Mutating a nanobody against the peptide chaperone PqqD

The target is the pyrroloquinoline quinone biosynthesis peptide chaperone PqqD from Acidobacteriota, or possibly one domain of it.

Target sequence: MVRARVAELTDASVPKFAAGCRWGGPTEAPVVLFPEGAIRVEGTGRVILELCDGHFSLAEIVQKLETQFILAPKGKISADVRTFLEQLHAKRIVDY

Starting nanobody, numbered sequentially along the chain: EVQLVESGGGLVQAGGSLRLSCVASGITSGFFQLAWYRQPPGNERDWVATILGSLGSPADSVKGRFTVSRDNAKNTLYLQMNSLEPEDTATYYCWDGIFDIWGQGTLVTVSS

The two are predicted to dock like this:
């Protein structure tokens, strides 16, 4: 079955966990629970997903990460965040 | 499909350095977000460092001593471990967080 892409991720998009997905696991080793299982989320991935609560646009998420990675080349943080969120969208973990 | 193969583990004296490698093969997003975890003997698996694209983030317990990096031309993730302590003794695993795929692990033993 070929799955067509339903939504386009833009700077104005407001990502949030998809239906049936939520945080779980112990505080020191958090996971995102989704219908097919659970994934561990640490480091930069955790920072991004903590902001995927329906209150921050992609632009705002990128801006926040730019304060942590001040030496990153211009545009690289935005590209990395987009790729990450698109991958999670394909797994039905994140909607936008 | 992604396969992850770690190497570079071994026996090292406290204060020493090692560089671990994780060769990723296959086509997918698995190469985009990778992490190192470690499992000390008799303990649970602990997060060590994550790289997402080019953005590396070490755990607080190893910050300043361990550096995660990648070489996209070689499809390889690295963990440079400096100032090793006996508490760093563990089996180190490479992990693909998107597809939940683990490598086989490489043992690091730090003697005092």
């Amino acid at each position: 079955m070929v799955r067509a892409r339903v939504a386009e991720l833009t700077d104005a998009s407001v990502p949030k966990f998809a239906a049936g997905c939520r945080w779980g696991g112990p505080t020191e080793a958090p996971v995102v629970l989704f219908p097919e299982g659970a994934i561990r989320v640490e480091g930069t991935g955790r920072v991004i997903l903590e902001l995927c609560d329906g209150h921050f646009s992609l632009a705002e998420i990128v801006q926040k990460l730019e304060t942590q990675f001040i030496l990153a080349p211009k545009g690289k943080i935005s590209a990395d965040v987009r790729t990450f969120l698109e991958q999670l969208h394909a797994k039905r973990i994140v909607d936008y | 499909e992604v396969q992850l193969v770690e190497s570079g583990g071994g026996l090292v004296q406290a204060g020493g350095s090692l560089r671990l490698s994780c060769v990723a093969s296959g086509i997918t997003s698995g190469f985009f977000q990778l992490a190192w975890y470690r499992q000390p003997p008799g303990n649970e698996r602990d997060w060590v460092a994550t790289i997402l694209g080019s953005l590396g983030s070490p755990a607080d317990s190893v910050k300043g001593r361990f550096t995660v990096s990648r070489d996209n031309a070689k499809n390889t993730l690295y963990l440079q471990m400096n100032s090793l302590e006996p508490e760093d003794t563990a089996t180190y695993y490479c992990w693909d967080g998107i597809f939940d795929i683990w490598g086989q692990g490489t043992l690091v033993t730090v003697s005092s």

All structures and binding changes here are computed predictions, and none has been measured.

Round 1. T50Y is predicted to impair binding. The nanobody's T50, in CDR2, only grazes the target's E42 and G43, and with tyrosine there the complex cannot be modelled with confidence. The large ring may have too little room beside this target loop. The starting design remains the parent sequence.

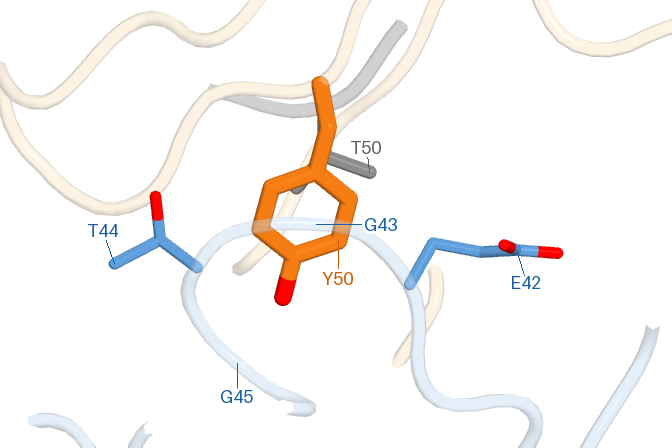
T50Y is shown near target residues E42, G43, T44 and G45, with the old side chain in gray, the new one in orange and the target's residues in blue. Here and below, any dashes link polar atoms that lie close in one sampled model; the text follows the consensus of the predictions, so the two can differ.

Round 2. With G56P/G97S, the modelled interaction gets stronger. In CDR2, G56 brushes the target's F69, and proline adds a faint contact with target T44. In CDR3, position 97 lightly touches target I39 before and after. Replacing flexible glycines may steady the loops, though neither mutation can be credited alone. Both enter the parent sequence.

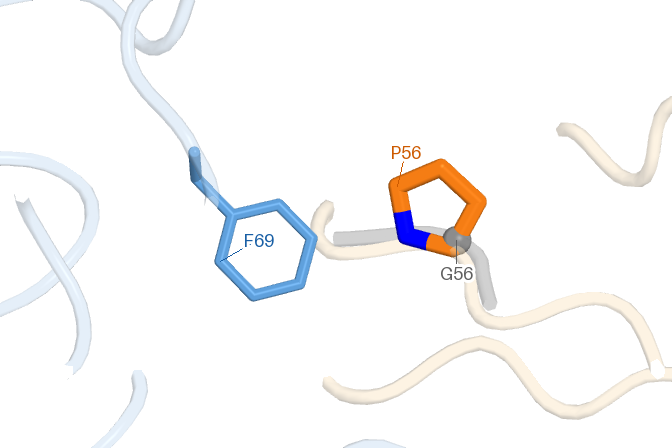
G56P is shown beside the target's F69.

Round 3. L55T is expected to reduce affinity sharply. The CDR2 leucine nestles against the target's T44, F69 and I77, a mostly nonpolar patch, and the threonine variant has no reliable placement. Threonine is shorter and more polar, so it probably cannot cover the same surface. L55 stays.

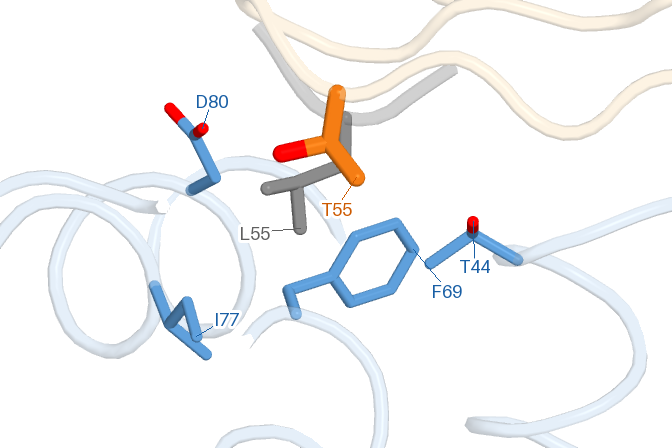
L55T is overlaid on the parent's pose, with target residues T44, F69, I77 and D80.

Round 4. Predicted binding is much weaker with L55N, and the model again finds no dependable arrangement. Asparagine is close to leucine in size but would bring a polar amide up to the target's F69 and I77. This suggests that the patch needs hydrocarbon as well as a suitable volume, and the parent sequence is unchanged.

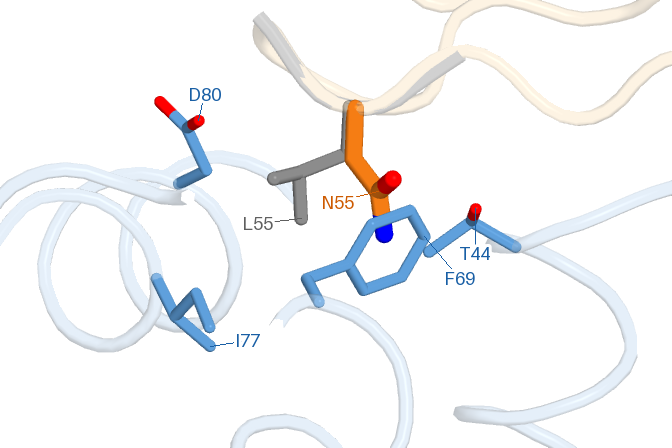
L55N is overlaid on the parent's pose, with target residues T44, F69, I77 and D80.

Round 5. The L55F variant is far less likely to bind, by the model. Phenylalanine keeps the position hydrophobic, yet the position of the nanobody becomes uncertain. A broad, rigid ring presumably fits poorly where leucine's branched tip meets target T44, F69 and I77. Shape seems to matter too, and leucine is kept.

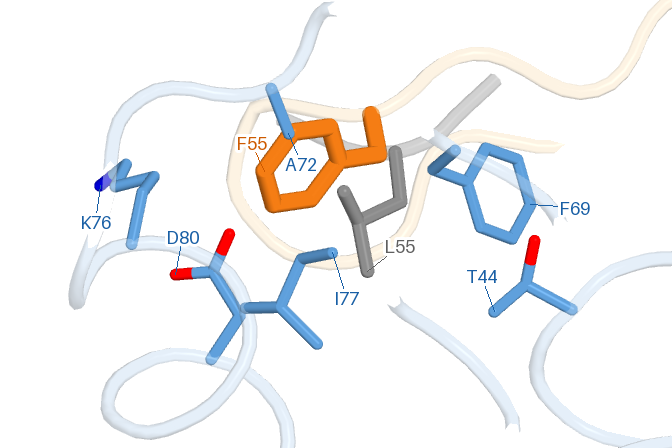
L55F is shown among target residues including T44, F69, K76, I77 and D80.

Round 6. L55R is predicted to impair binding severely, leaving no trustworthy model of the complex. Although the target's acidic D80 is nearby, arginine would put a long, charged side chain into the nonpolar patch that leucine covers. Smaller, polar, aromatic and charged replacements have now all fared badly, and L55 remains.

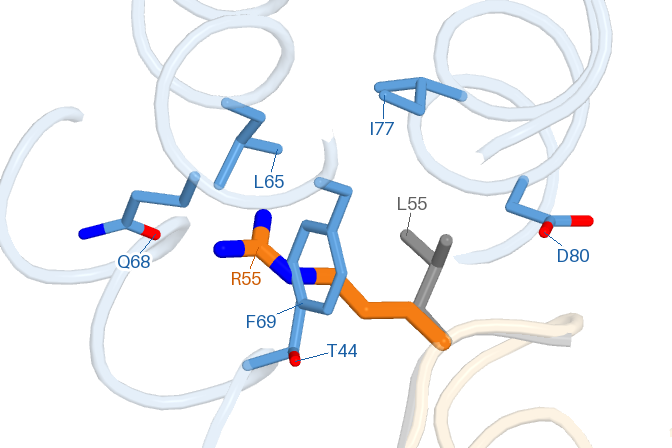
L55R is overlaid on the parent's pose, with target residues including T44, F69, I77 and D80.

Round 7. G53N/S97D makes the modelled interaction much weaker. In the parent sequence, G53 of CDR2 just reaches the target's D80 and S97 skims target I39, while the variant has no confidently predicted contacts. Asparagine might crowd the CDR2 turn, or aspartate's charge might be unwelcome beside the isoleucine. The effects cannot be separated, and both mutations are dropped.

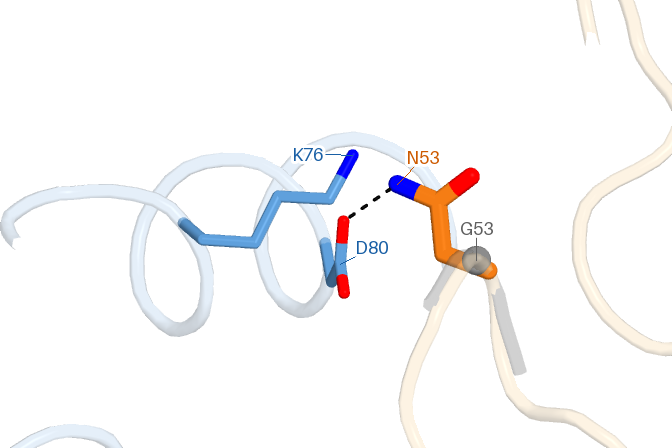
G53N is shown with the target's K76 and D80.

Round 8. P56S is expected to reduce affinity. Proline lightly contacts the target's T44 and F69, whereas serine retains only the touch on F69. That difference is small, so proline's value may lie more in restraining the backbone next to the nanobody's L55. The parent sequence keeps P56.

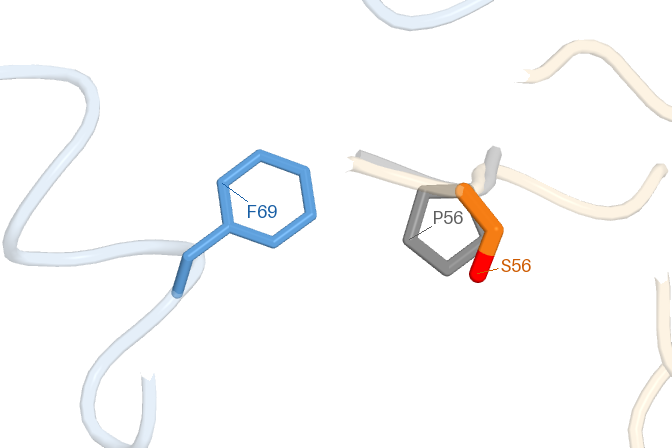
P56S is shown beside the target's F69.

Round 9. Predicted binding is far weaker for F32Y/L52F. F32, in CDR1, lies against the target's D80, T83, F84 and Q87, while L52, in CDR2, sits among target T44, I48, D80 and F84. The variant cannot be placed reliably. Both mutations add bulk around the same target helix, which suggests crowding, but either could be responsible. Neither is kept.

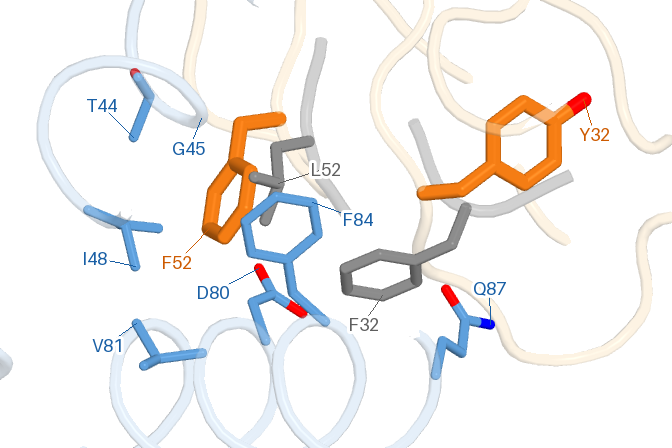
F32Y and L52F are shown with target residues including T44, I48, D80, F84 and Q87.

Round 10. F32I is predicted to improve binding. Isoleucine meets the same target residues as phenylalanine did: D80, T83, F84 and Q87. Meanwhile the nanobody's S54 loses its contact with target K76 and one hydrogen bond to D80, so the contacts do not account for the gain. A compact aliphatic side chain may simply sit better on this helix. I32 joins the parent sequence.

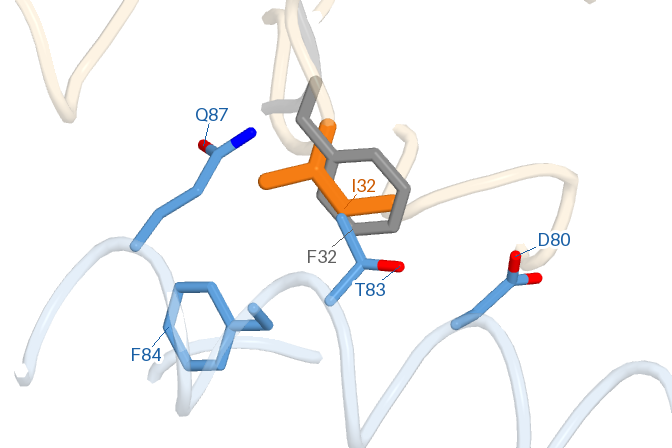
F32I is shown against the target's D80, T83, F84 and Q87.

Round 11. With Q33N, the nanobody is more likely to bind, by the model. The shorter CDR1 amide still rests on the target's F84 but gives up glutamine's hydrogen bond to the backbone of target G45. Elsewhere, the nanobody's S54 regains its hydrogen bond to target D80, and its I98 loses a backbone hydrogen bond to target K91. Shortening the side chain may let CDR2 settle closer, although this mixed exchange gives no clear explanation. N33 is carried forward.

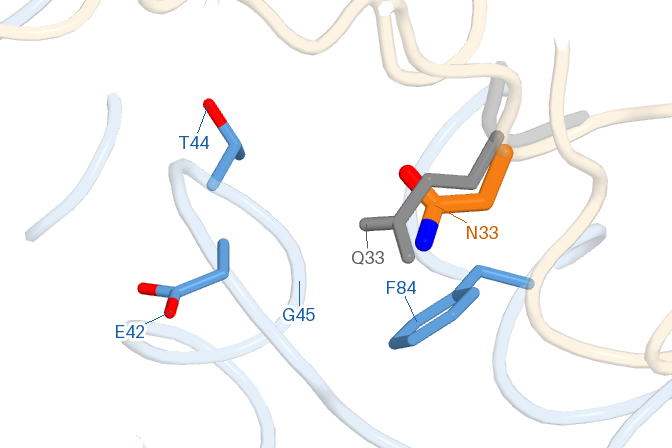
Q33N is shown with the target's E42, T44, G45 and F84.

Round 12. The modelled interaction gets weaker with P56V. Like serine, valine grazes the target's F69 and loses the light contact with target T44. Since a polar and a nonpolar replacement both fall short, proline's ring and backbone constraint probably matter more than hydrophobicity. P56 is retained.

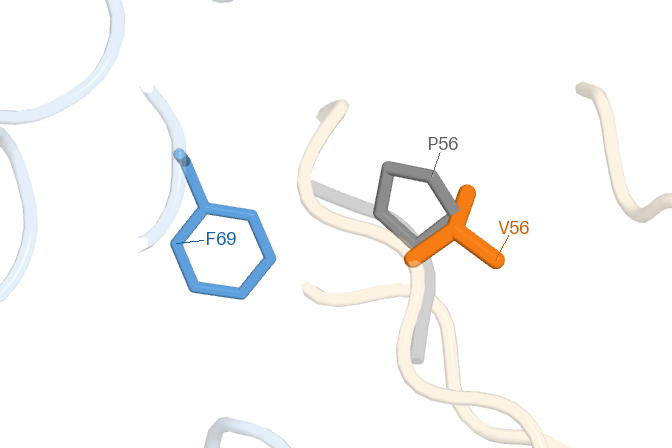
P56V is shown beside the target's F69.

Round 13. S54Q/S97D is expected to reduce affinity greatly, and the variant's binding mode is uncertain. In the parent sequence, S54 of CDR2 hydrogen-bonds to the target's D80 through both backbone and side chain, a geometry that the longer glutamine may not reproduce. S97 only brushes target I39 and R40. Aspartate at 97 also featured in round 7, which makes it suspect, but it has not been tested alone. Both mutations are discarded.

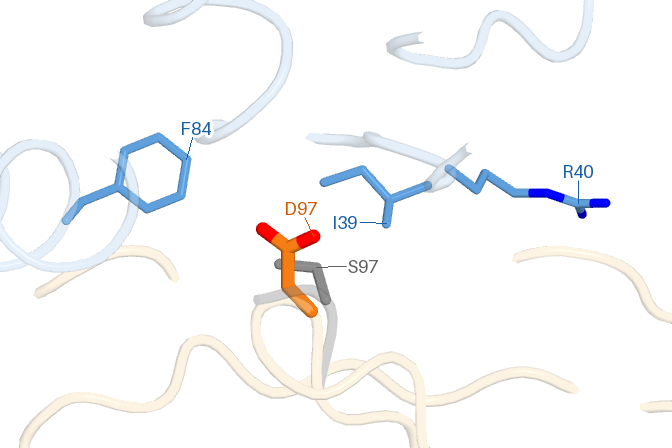
S97D is overlaid on the parent's pose, with target residues I39, R40 and F84.

Round 14. F99S is predicted to impair binding heavily. This CDR3 phenylalanine makes only glancing contact with the target's Q87, yet the serine variant yields no credible complex. So small a contact does not explain the loss, and the ring may instead support the shape of CDR3. F99 stays in the parent sequence.

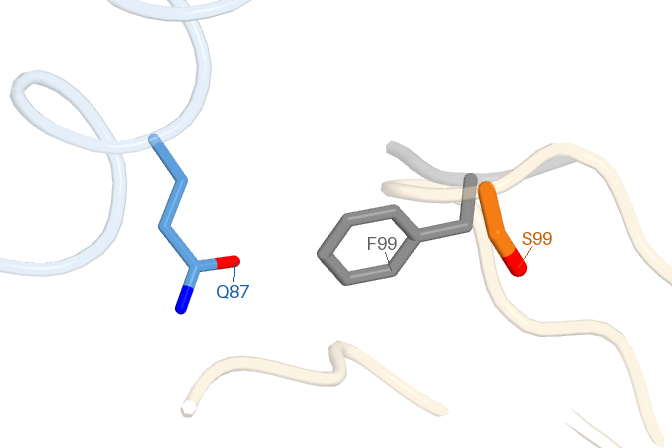
F99S is overlaid on the parent's pose, with the target's Q87.

Round 15. G30D leaves predicted binding essentially unchanged. This CDR1 position hydrogen-bonds to the target's Q87 through its backbone, which aspartate does just as glycine did. The added carboxylate finds no partner on the target and appears to be merely tolerated. The parent sequence keeps G30.

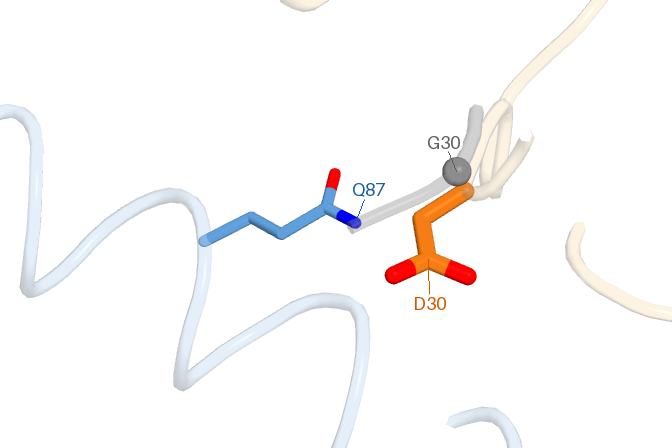
G30D is shown beside the target's Q87.

Round 16. L52N makes the nanobody much less likely to bind, by the model. Leucine fills the space between the target's T44, I48, D80 and F84, and with asparagine no arrangement is convincing. Burying an amide against target I48 and F84 would probably cost hydration without replacing the nonpolar contact. This single mutation shows that position 52 matters in itself, and L52 is kept.

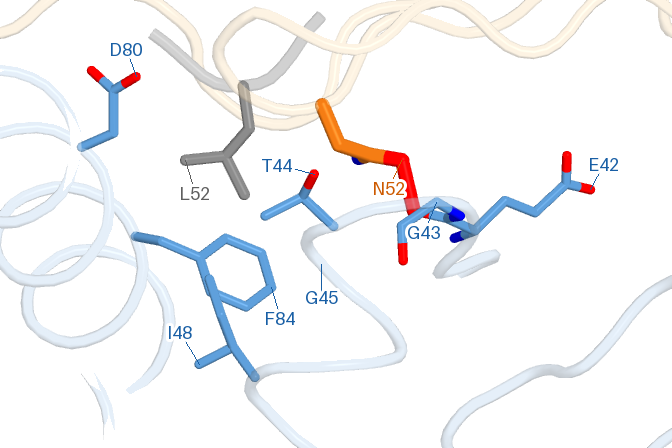
L52N is shown among target residues including T44, I48, D80 and F84.

Round 17. With I32K/S57R, the modelled interaction gets far weaker and the pose becomes unreliable. In the parent sequence, I32 now leans on the target's T83, F84 and Q87. S57, in CDR2, lies against target G43 and hydrogen-bonds to both the backbone and side chain of target T44. Long, positive residues could disturb either close fit, and the pair does not reveal which matters more. Neither is adopted.

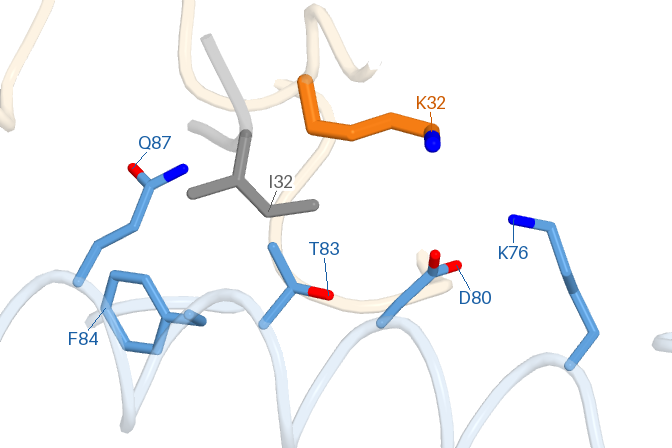
I32K is overlaid on the parent's pose, with target residues including D80, T83, F84 and Q87.

Round 18. S97L is expected to enhance affinity. Where serine only skimmed the target's I39 and R40, leucine sits firmly against target I39 and F84. The neighbouring nanobody residue I98 cedes its contact with F84 and recovers its backbone hydrogen bond to target K91, while the nanobody's G30 loses its bond to target Q87. The gain plausibly comes from filling a hydrophobic gap that serine left open. L97 enters the parent sequence.

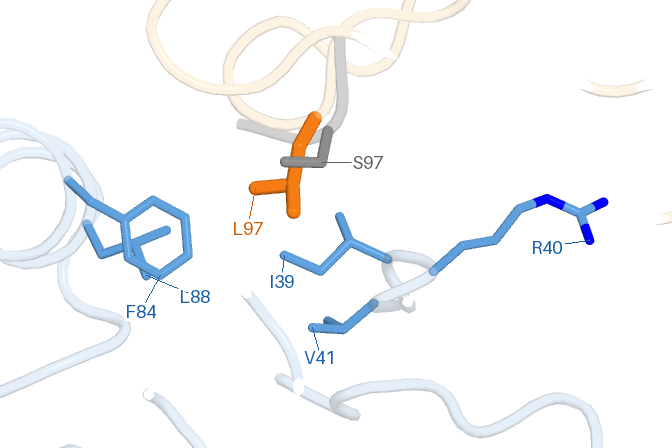
S97L is shown with the target's I39, R40, V41, F84 and L88.

The best design overall carries F32I/Q33N/G56P/G97L relative to the start. Its predicted binding is much stronger, and its interface is modelled with confidence.

Final sequence: EVQLVESGGGLVQAGGSLRLSCVASGITSGFINLAWYRQPPGNERDWVATILGSLPSPADSVKGRFTVSRDNAKNTLYLQMNSLEPEDTATYYCWDLIFDIWGQGTLVTVSS

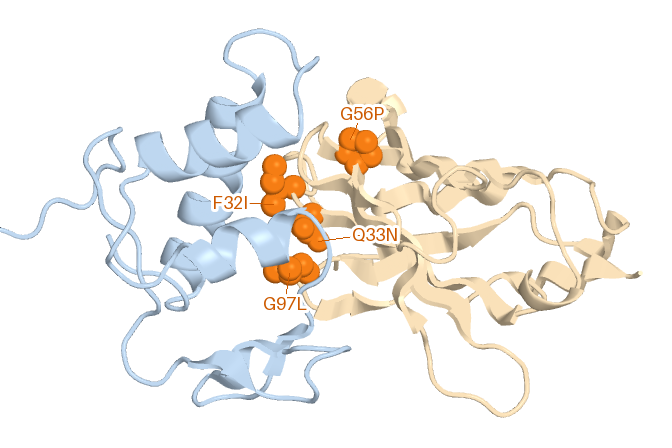
The whole final complex is shown with the target in pale blue, the nanobody in pale orange and the side chains that differ from the start as orange spheres.

For this target, the predictions favor covering the surface around its F84 with medium-sized aliphatic side chains. The nanobody's I32, L52 and L97 all meet that ring, with L52 also reaching target I48 and L97 reaching target I39. Beside them, the short amide of N33 does better than glutamine. A second nonpolar patch, formed by target T44, F69 and I77, prefers leucine at nanobody position 55 over every alternative tried, and proline is the favored neighbour at 56.

Small polar residues supply hydrogen bonds in the model, with nanobody S54 bonding to target D80 and S57 to target T44, though neither serine was replaced alone. The nanobody's I98 contacts target Q87 and L88 and bonds to K91 through its backbone. Its Y37, W95 and W102 surround target R40, and its W47 covers target E42 and G43; these five positions were never varied.

The predictions argue against tyrosine at nanobody position 50, asparagine at 52, any of the tested departures from L55 or P56, and serine in place of F99, despite how little that ring touches the target. Extra bulk or charge at 32, 52, 53, 54, 57 and 97 calls for caution where it appeared in the unfavorable pairs, whose individual effects remain unknown. What the model favors is a close fit of compact hydrophobic side chains, bordered by short hydrogen-bonding ones.